Changes to a minibinder against a DUF4240 domain-containing protein

Target, a DUF4240 domain-containing protein from Rhodobacterales: MEPLADDKFWKSIGLIEGTGWSDAKTDLAPLVYFLSKQTDNTIFSFEEALSRKVHALDTRKHYRRMCGFFPGQADTFLYKRLAVVAQGERVFEAILTSPKRYMRWPTDWLEQLLYTAREAYELKHGTEMPFSATVSVESFENESGWRS

Starting binder: MKSPEEKDSEEEKERRRKQLLKGLIITVEDLEEIGKDVEKIIKYIVSAGKFFLNGQSYAVKEAFKEFLEFVKENKGNLTIEKLKEFLKKRLNR

Backbone model:
Amino acid sequence: MEPLADDKFWKSIGLIEGTGWSDAKTDLAPLVYFLSKQTDNTIFSFEEALSRKVHALDTRKHYRRMCGFFPGQADTFLYKRLAVVAQGERVFEAILTSPKRYMRWPTDWLEQLLYTAREAYELKHGTEMPFSATVSVESFENESGWRS
Amino acid sequence: MKSPEEKDSEEEKERRRKQLLKGLIITVEDLEEIGKDVEKIIKYIVSAGKFFLNGQSYAVKEAFKEFLEFVKENKGNLTIEKLKEFLKKRLNR
């Protein structure tokens, strides 16, 4: 599956609302509703694009900045990577290229972004999304990011 | 949050076990890089376990218990290399 083109992907991410004071579902509702009005191929290509962005942040240097030395942080690392993507293209690219630019903030994780394409498909069709991305979002799976 | 069904499948159990082991190897490597000896690394990981195991799956808890048993059985004879060897062997079984 080809990922959604970057300009369309980041426009979609731009629909995420909130200032860190509202809950994740409220913040993501505009994105979920937007995707539910798109073609199935667009929903799947959004999922592919999201998964690739999250996978790209799965490196030793990003882990050290986001999670430090504390063991058992696989899910925390995933949710923090999702929060970085949710900050938009400029923040994502800055942190992708320079992990030292990561700065902690009170709502610096966003698990619910992981489910938005799935939720949009289910809203549109009433059935489970029949698509899985070609790369894993799970922590420690990006081999080149952990090679040393 | 992961679904309960995913937590109980053999595939999910194996994924969670590998995640713990990979994470422990990363912690050992990173603490070694900043100059910690094996005793300090073990003490840190054991202490951290009191906090990170809360809410973890049975597969994660069992893998960590195996790590603790290894440390106990080899008390006084551990090196960072033996620690890494144990973890890597368990990861790649």

All structures and binding effects described here were computed, and none was measured.

Round 1. Binder helix 1 took four changes: arginine 15 to lysine, glutamine 19 to glutamate, leucine 24 to glutamine and threonine 27 to glutamate. On the target, Arg15 had formed a salt bridge with Glu138, Gln19 and Thr27 had hydrogen-bonded to Glu138 and the Phe69 backbone respectively, and Leu24 had grazed Pro71. Together, the changes sharply reduced predicted binding. No reliable pose emerged; Glu19 may have been repelled by target Glu138.

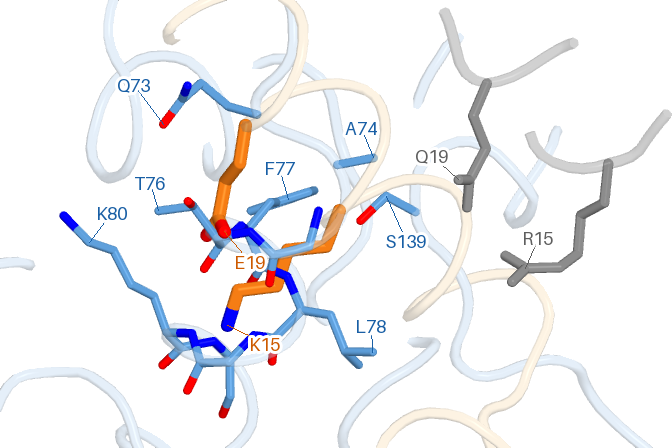
Glutamine 19 to glutamate and arginine 15 to lysine, overlaid on the earlier pose near target Ala74 and Asp75, with old side chains gray, new ones orange and target residues blue. Each close-up shows one of several predicted models, with close polar atoms joined by dashes; only those that persist from model to model count as bonds in the text.

Round 2. Lysine 2 to histidine altered the binder's N-terminal loop, where the lysine had only brushed target Asp75 and Glu138. The predicted result was an improvement, making this the current lead. His2 packed against target Leu78, Tyr79, Leu114 and Glu138 and hydrogen-bonded to Tyr79 and Glu138. A compact ring with polar nitrogens probably suited this partly hydrophobic site.

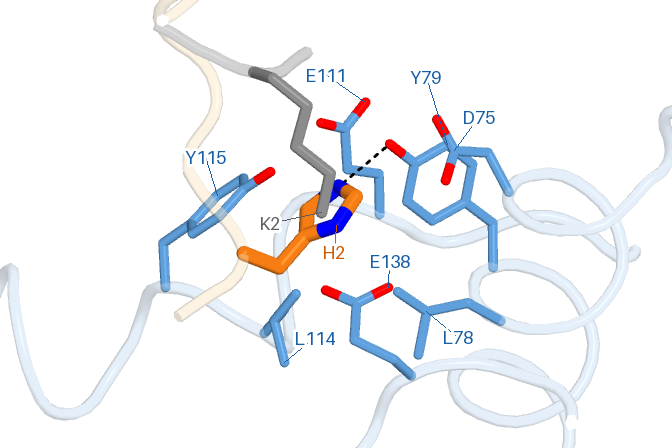
Lysine 2 to histidine, near target Leu78, Tyr79, Leu114 and Glu138.

Round 3. The changes were glutamine 19 to aspartate, glycine 23 to alanine, glutamate 29 to lysine and, in helix 2, alanine 48 to leucine. The old residues' target partners were, in order, Ala74 and Glu138, Phe140 (faintly), Arg60, and Phe70 and Pro71. The set was expected to lower affinity greatly. The binder could not be placed with confidence, perhaps because Asp19 and Lys29 each faced a like charge.

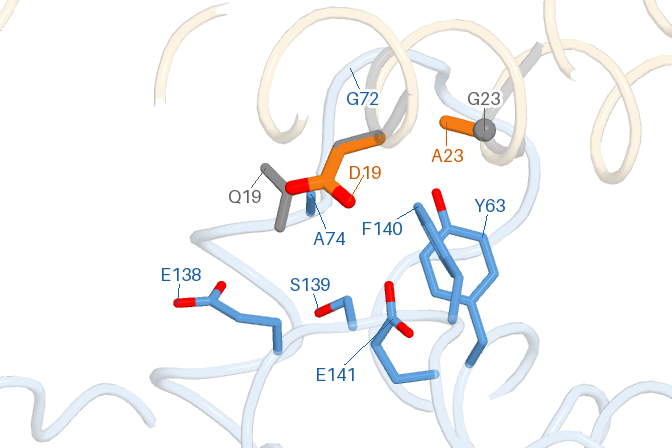
Glutamine 19 to aspartate and glycine 23 to alanine, overlaid on the earlier pose near target Glu138 and Phe140.

Round 4. This round combined histidine 2 to lysine, proline 4 to tyrosine, aspartate 30 to tyrosine and tyrosine 44 to lysine. Besides His2's contacts, Pro4 had touched target Tyr115, Asp30 had paired with target Arg60 and Arg64, and Tyr44 had covered target Phe69 and Phe70. Modelled binding was far weaker than in the current lead. The pose shifted and the binder's Lys2 and Tyr4 held no steady contact. Tyr30 touched only target Arg60 and Lys44 only target Phe69, so lost charge pairing and aromatic packing may both have contributed.

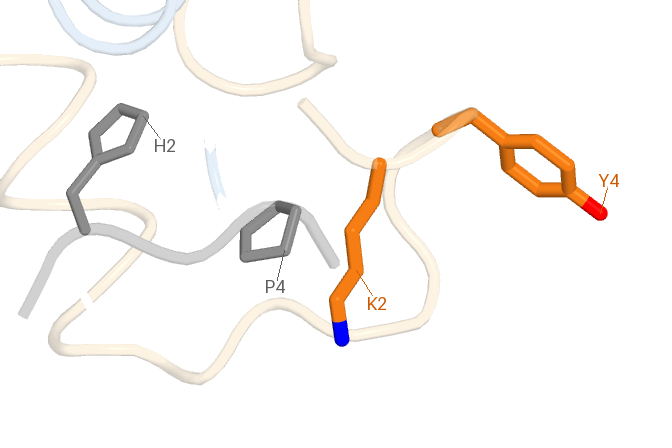
Histidine 2 to lysine and proline 4 to tyrosine, with no target residue close enough to draw.

Round 5. Histidine 2 to lysine came with leucine 20 to phenylalanine, tyrosine 44 to phenylalanine and, in helix 3, valine 71 to isoleucine. His2 and Tyr44 had the partners just described, while Leu20 and Val71 had none. Predicted affinity stayed about where it was, and the current lead was kept. Lys2 only skimmed the target, but Phe44 preserved the ring packing, Phe20 reached target Gly72 and binder Leu24 settled on target Pro71. These gains may have offset losing the histidine.

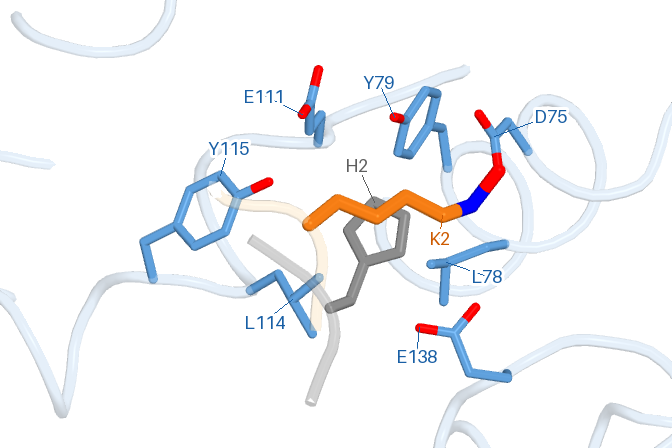
Histidine 2 to lysine, near target Tyr79, Glu111 and Tyr115.

Round 6. The binder took arginine 15 to tyrosine, glutamine 19 to histidine, glycine 23 to proline and tyrosine 44 to phenylalanine. The first two had bonded to target Glu138, Gly23 had lain near target Phe140, and Tyr44 on target Phe69 and Phe70. The combination cut predicted binding severely. No dependable pose was found; the proline may have distorted helix 1.

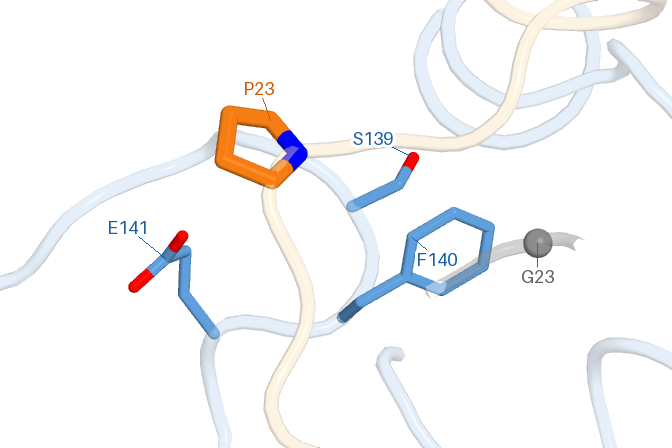
Glycine 23 to proline, overlaid on the earlier pose near target Ser139, Phe140 and Glu141.

Round 7. The changes were methionine 1 to glutamate, histidine 2 to lysine, aspartate 30 to glutamate and glutamate 33 to lysine. Met1 had grazed target Ser132, His2 had occupied its site by target Tyr79, and both acids had paired with target Arg64. The prediction was a major setback. Binder Glu30 kept salt bridges to target Arg60 and Arg64, so likelier causes were the first two residues losing contact and Lys33 bringing positive charge beside Arg64.

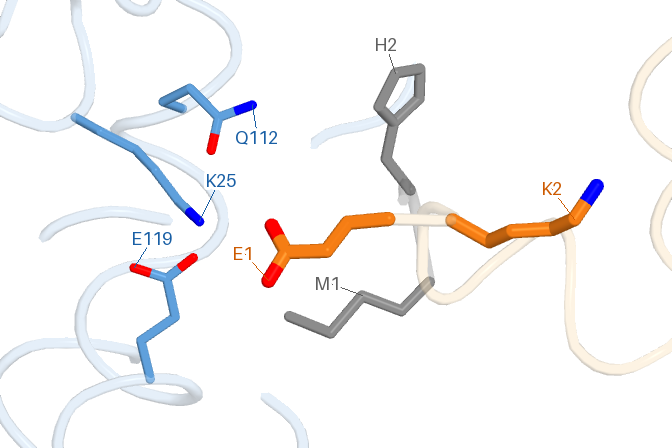
Histidine 2 to lysine and methionine 1 to glutamate, with target Lys25, Gln112 and Glu119.

Round 8. Histidine 2 to asparagine joined arginine 16 to asparagine, lysine 22 to glutamate and glutamate 29 to isoleucine. His2 had packed by target Tyr79, and the others had formed salt bridges with target Asp75, Glu141 and Arg60, respectively. Affinity was expected to drop steeply. The pose was uncertain, plausibly because so much charge pairing vanished at once.

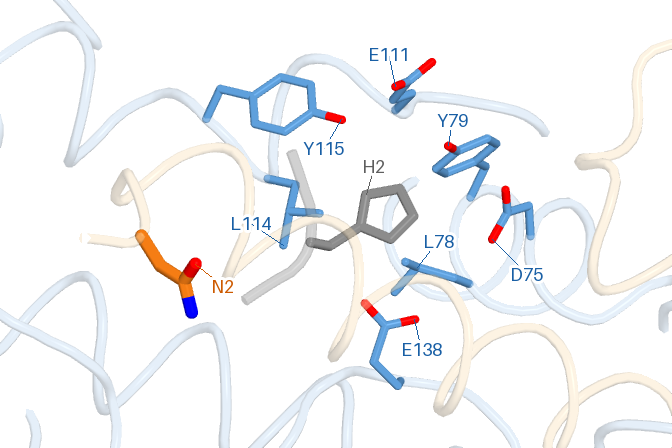
Histidine 2 to asparagine, overlaid on the earlier pose near target Leu78, Tyr79 and Glu138.

Round 9. This variant carried histidine 2 to arginine, glycine 23 to tyrosine, isoleucine 26 to valine and threonine 27 to valine. Alongside His2's contacts and Gly23's light touch, Ile26 had packed on target Tyr63, Phe140 and Trp146, and Thr27 had bonded to the target backbone. Computed binding was much weaker than in the current lead. No convincing pose resulted. Tyr23 may have crowded the interface, and Val27 lacked threonine's hydrogen-bonding hydroxyl.

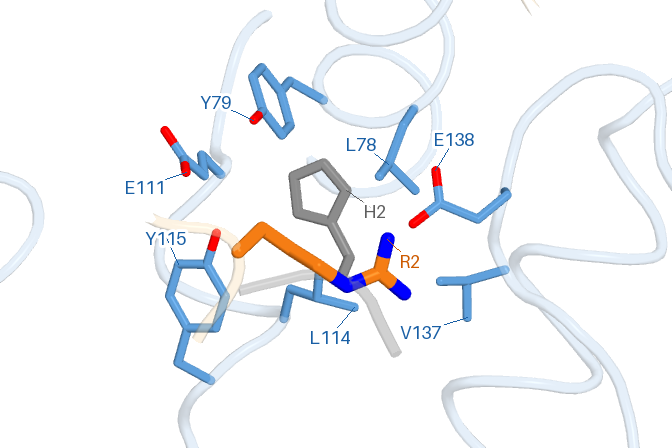
Histidine 2 to arginine, overlaid on the earlier pose near target Tyr79, Leu114 and Glu138.

Round 10. The changes were proline 4 to tyrosine, leucine 20 to phenylalanine, glutamate 33 to serine and tyrosine 44 to phenylalanine. On the target, Pro4 had touched Tyr115, Leu20 nothing steadily, Glu33 Arg64, and Tyr44 Phe69 and Phe70. Predicted affinity rose, and this became the current lead. Tyr4 and Phe44 kept the same partners, Ser33 hydrogen-bonded to target Arg64, and Phe20 added packing on target Gly72. Extra aromatic surface may have helped, though no change was isolated.

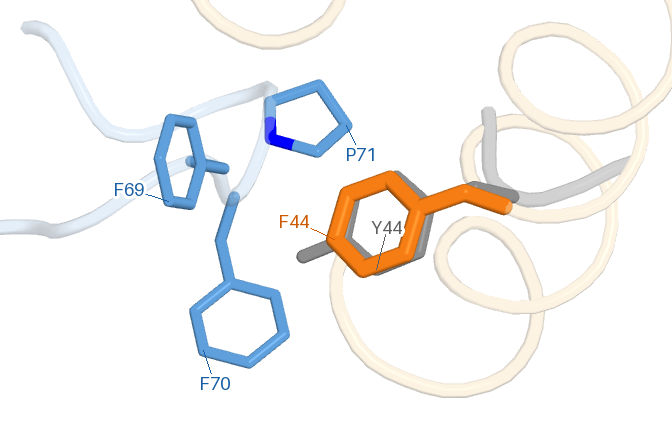
Tyrosine 44 to phenylalanine, near target Phe69, Phe70 and Pro71.

Round 11. Glutamate 5 to lysine, glutamate 12 to arginine, valine 38 to alanine and valine 71 to isoleucine all replaced binder residues without steady target contacts. The set boosted predicted binding and became the current lead. Of the new residues, only Lys5 even grazed the target, at Ser132. However, binder Met1 gained a backbone hydrogen bond to target Arg118, and binder Tyr4 gained packing on target Glu128 and Met129. Added positive charge may have helped the loop settle near the target's acidic residues.

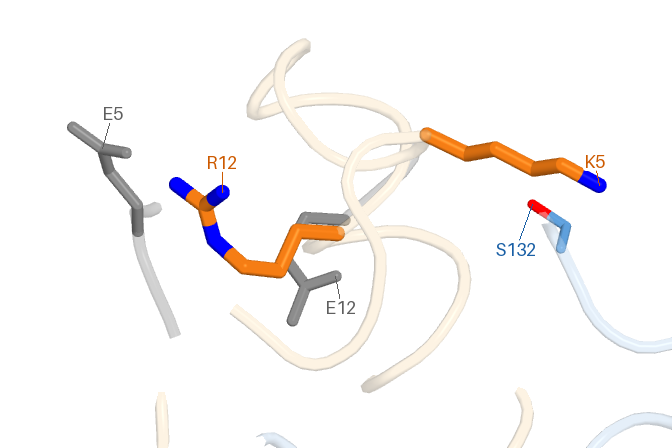
Glutamate 5 to lysine and glutamate 12 to arginine, with target Ser132.

Round 12. Helix 1 took arginine 15 to tyrosine, lysine 22 to threonine, glycine 23 to alanine and leucine 24 to isoleucine. On the target, Arg15 had paired with Asp75 and Glu138, Lys22 with Glu141, and Gly23 and Leu24 had touched Phe140 and Pro71, respectively. The predicted outcome was a large setback. All four replacements made contact, and Tyr15 hydrogen-bonded to target Glu141, but this apparently could not replace the salt bridges.

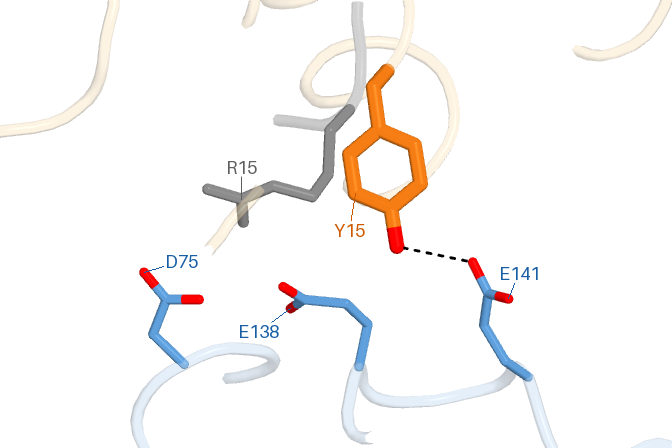
Arginine 15 to tyrosine, near target Asp75, Glu138 and Glu141.

Round 13. Aspartate 30 to glutamine replaced a binder acid that had packed on target Phe69 and formed a salt bridge with target Arg60. This change alone was expected to lower affinity greatly. Gln30 retained only the Phe69 contact, suggesting that the negative charge mattered.

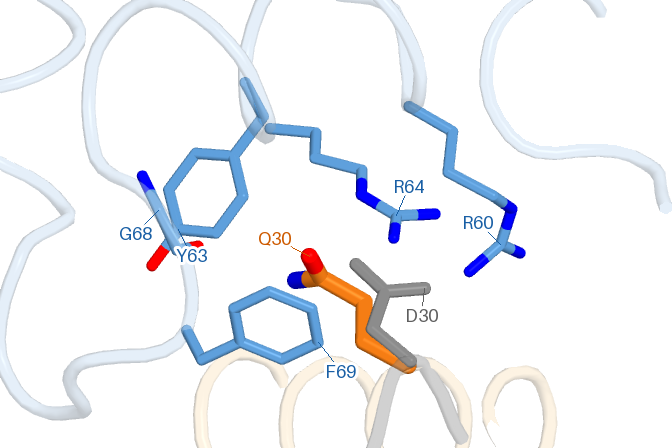
Aspartate 30 to glutamine, near target Arg60, Arg64 and Phe69.

Round 14. The changes were tyrosine 4 to alanine, lysine 5 to isoleucine, isoleucine 34 to methionine and alanine 48 to leucine. Tyr4 had packed on target Arg118, Glu128 and Met129 and hydrogen-bonded to target Glu122. Lys5 had brushed target Ser132, Ile34 had touched target Phe69, and Ala48 target Phe70 and Pro71. Modelled binding was far weaker than in the current lead. Ala4 scarcely reached the target, probably being too small, and Leu48 lost the Pro71 contact.

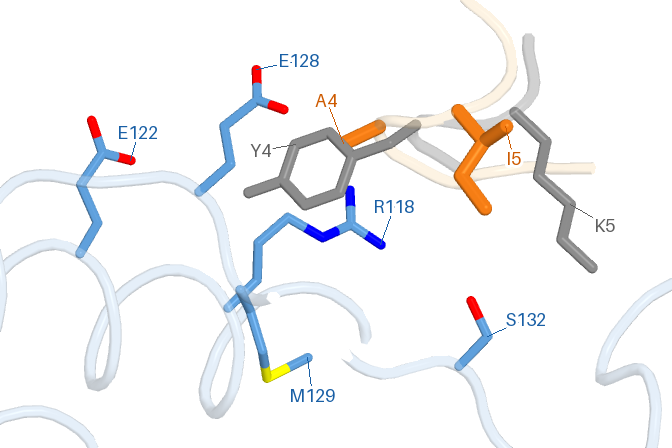
Tyrosine 4 to alanine and lysine 5 to isoleucine, near target Arg118, Glu122, Glu128 and Ser132.

Round 15. Leucine 31 to isoleucine altered a helix 1 residue that had packed on target Phe69. Predicted affinity fell sharply. Ile31 still touched Phe69, although distant salt bridges from binder Lys7 and Arg15 to target Glu128 and Asp75 disappeared. The local contacts did not explain the result.

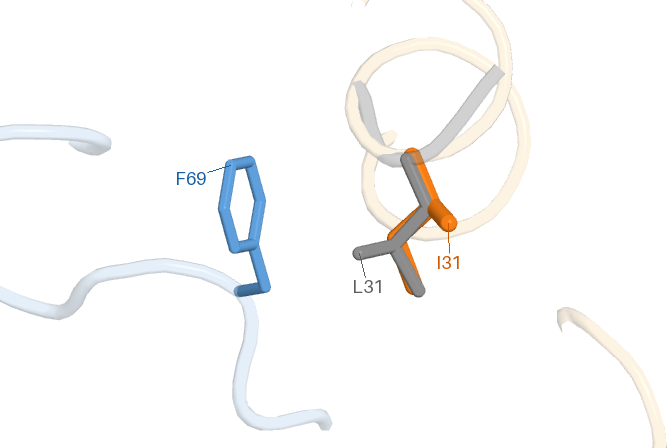
Leucine 31 to isoleucine, beside target Phe69.

The best design came from round 11 and also carried the changes of rounds 2 and 10. It was predicted to bind far better than the start, with a confidently modelled interface.

Final binder: MHSYKEKDSEERKERRRKQFLKGLIITVEDLESIGKDAEKIIKFIVSAGKFFLNGQSYAVKEAFKEFLEFIKENKGNLTIEKLKEFLKKRLNR

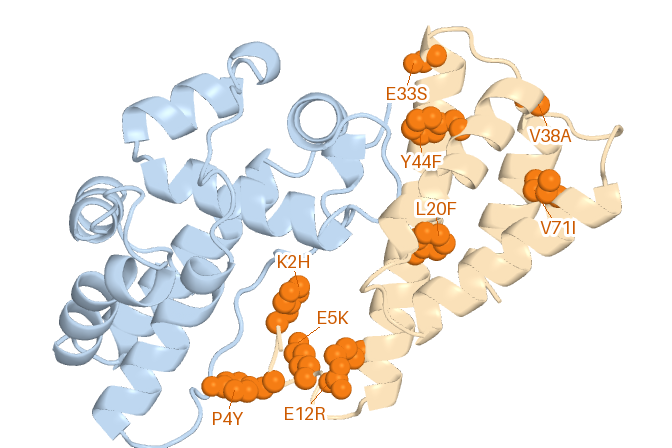
The final complex, with the target pale blue, the binder pale orange and side chains that differ from the start as orange spheres.

Overall, the predictions favored a binder loop with histidine at position 2, by target Tyr79 and Glu138, and tyrosine at 4, by target Arg118 and Met129. Along helix 1 they favored matched charges: Arg15, Arg16 and Lys22 facing target Asp75, Glu138 and Glu141, and Glu29 and Asp30 facing target Arg60, with Gln19 and Thr27 supplying hydrogen bonds. Binder Ile26 covered target Tyr63, Phe140 and Trp146. The target's Phe69 to Gly72 loop was matched by the binder's hydrophobic Phe20, Leu24, Leu31, Ile34, Phe44, Ala48 and Phe52.

The clearest things to avoid were neutralizing binder Asp30 and putting isoleucine at 31, each tested alone. Facing like charges, replacing Gly23, shrinking Tyr4 and enlarging Ala48 also accompanied predicted losses, but only in combination with other changes.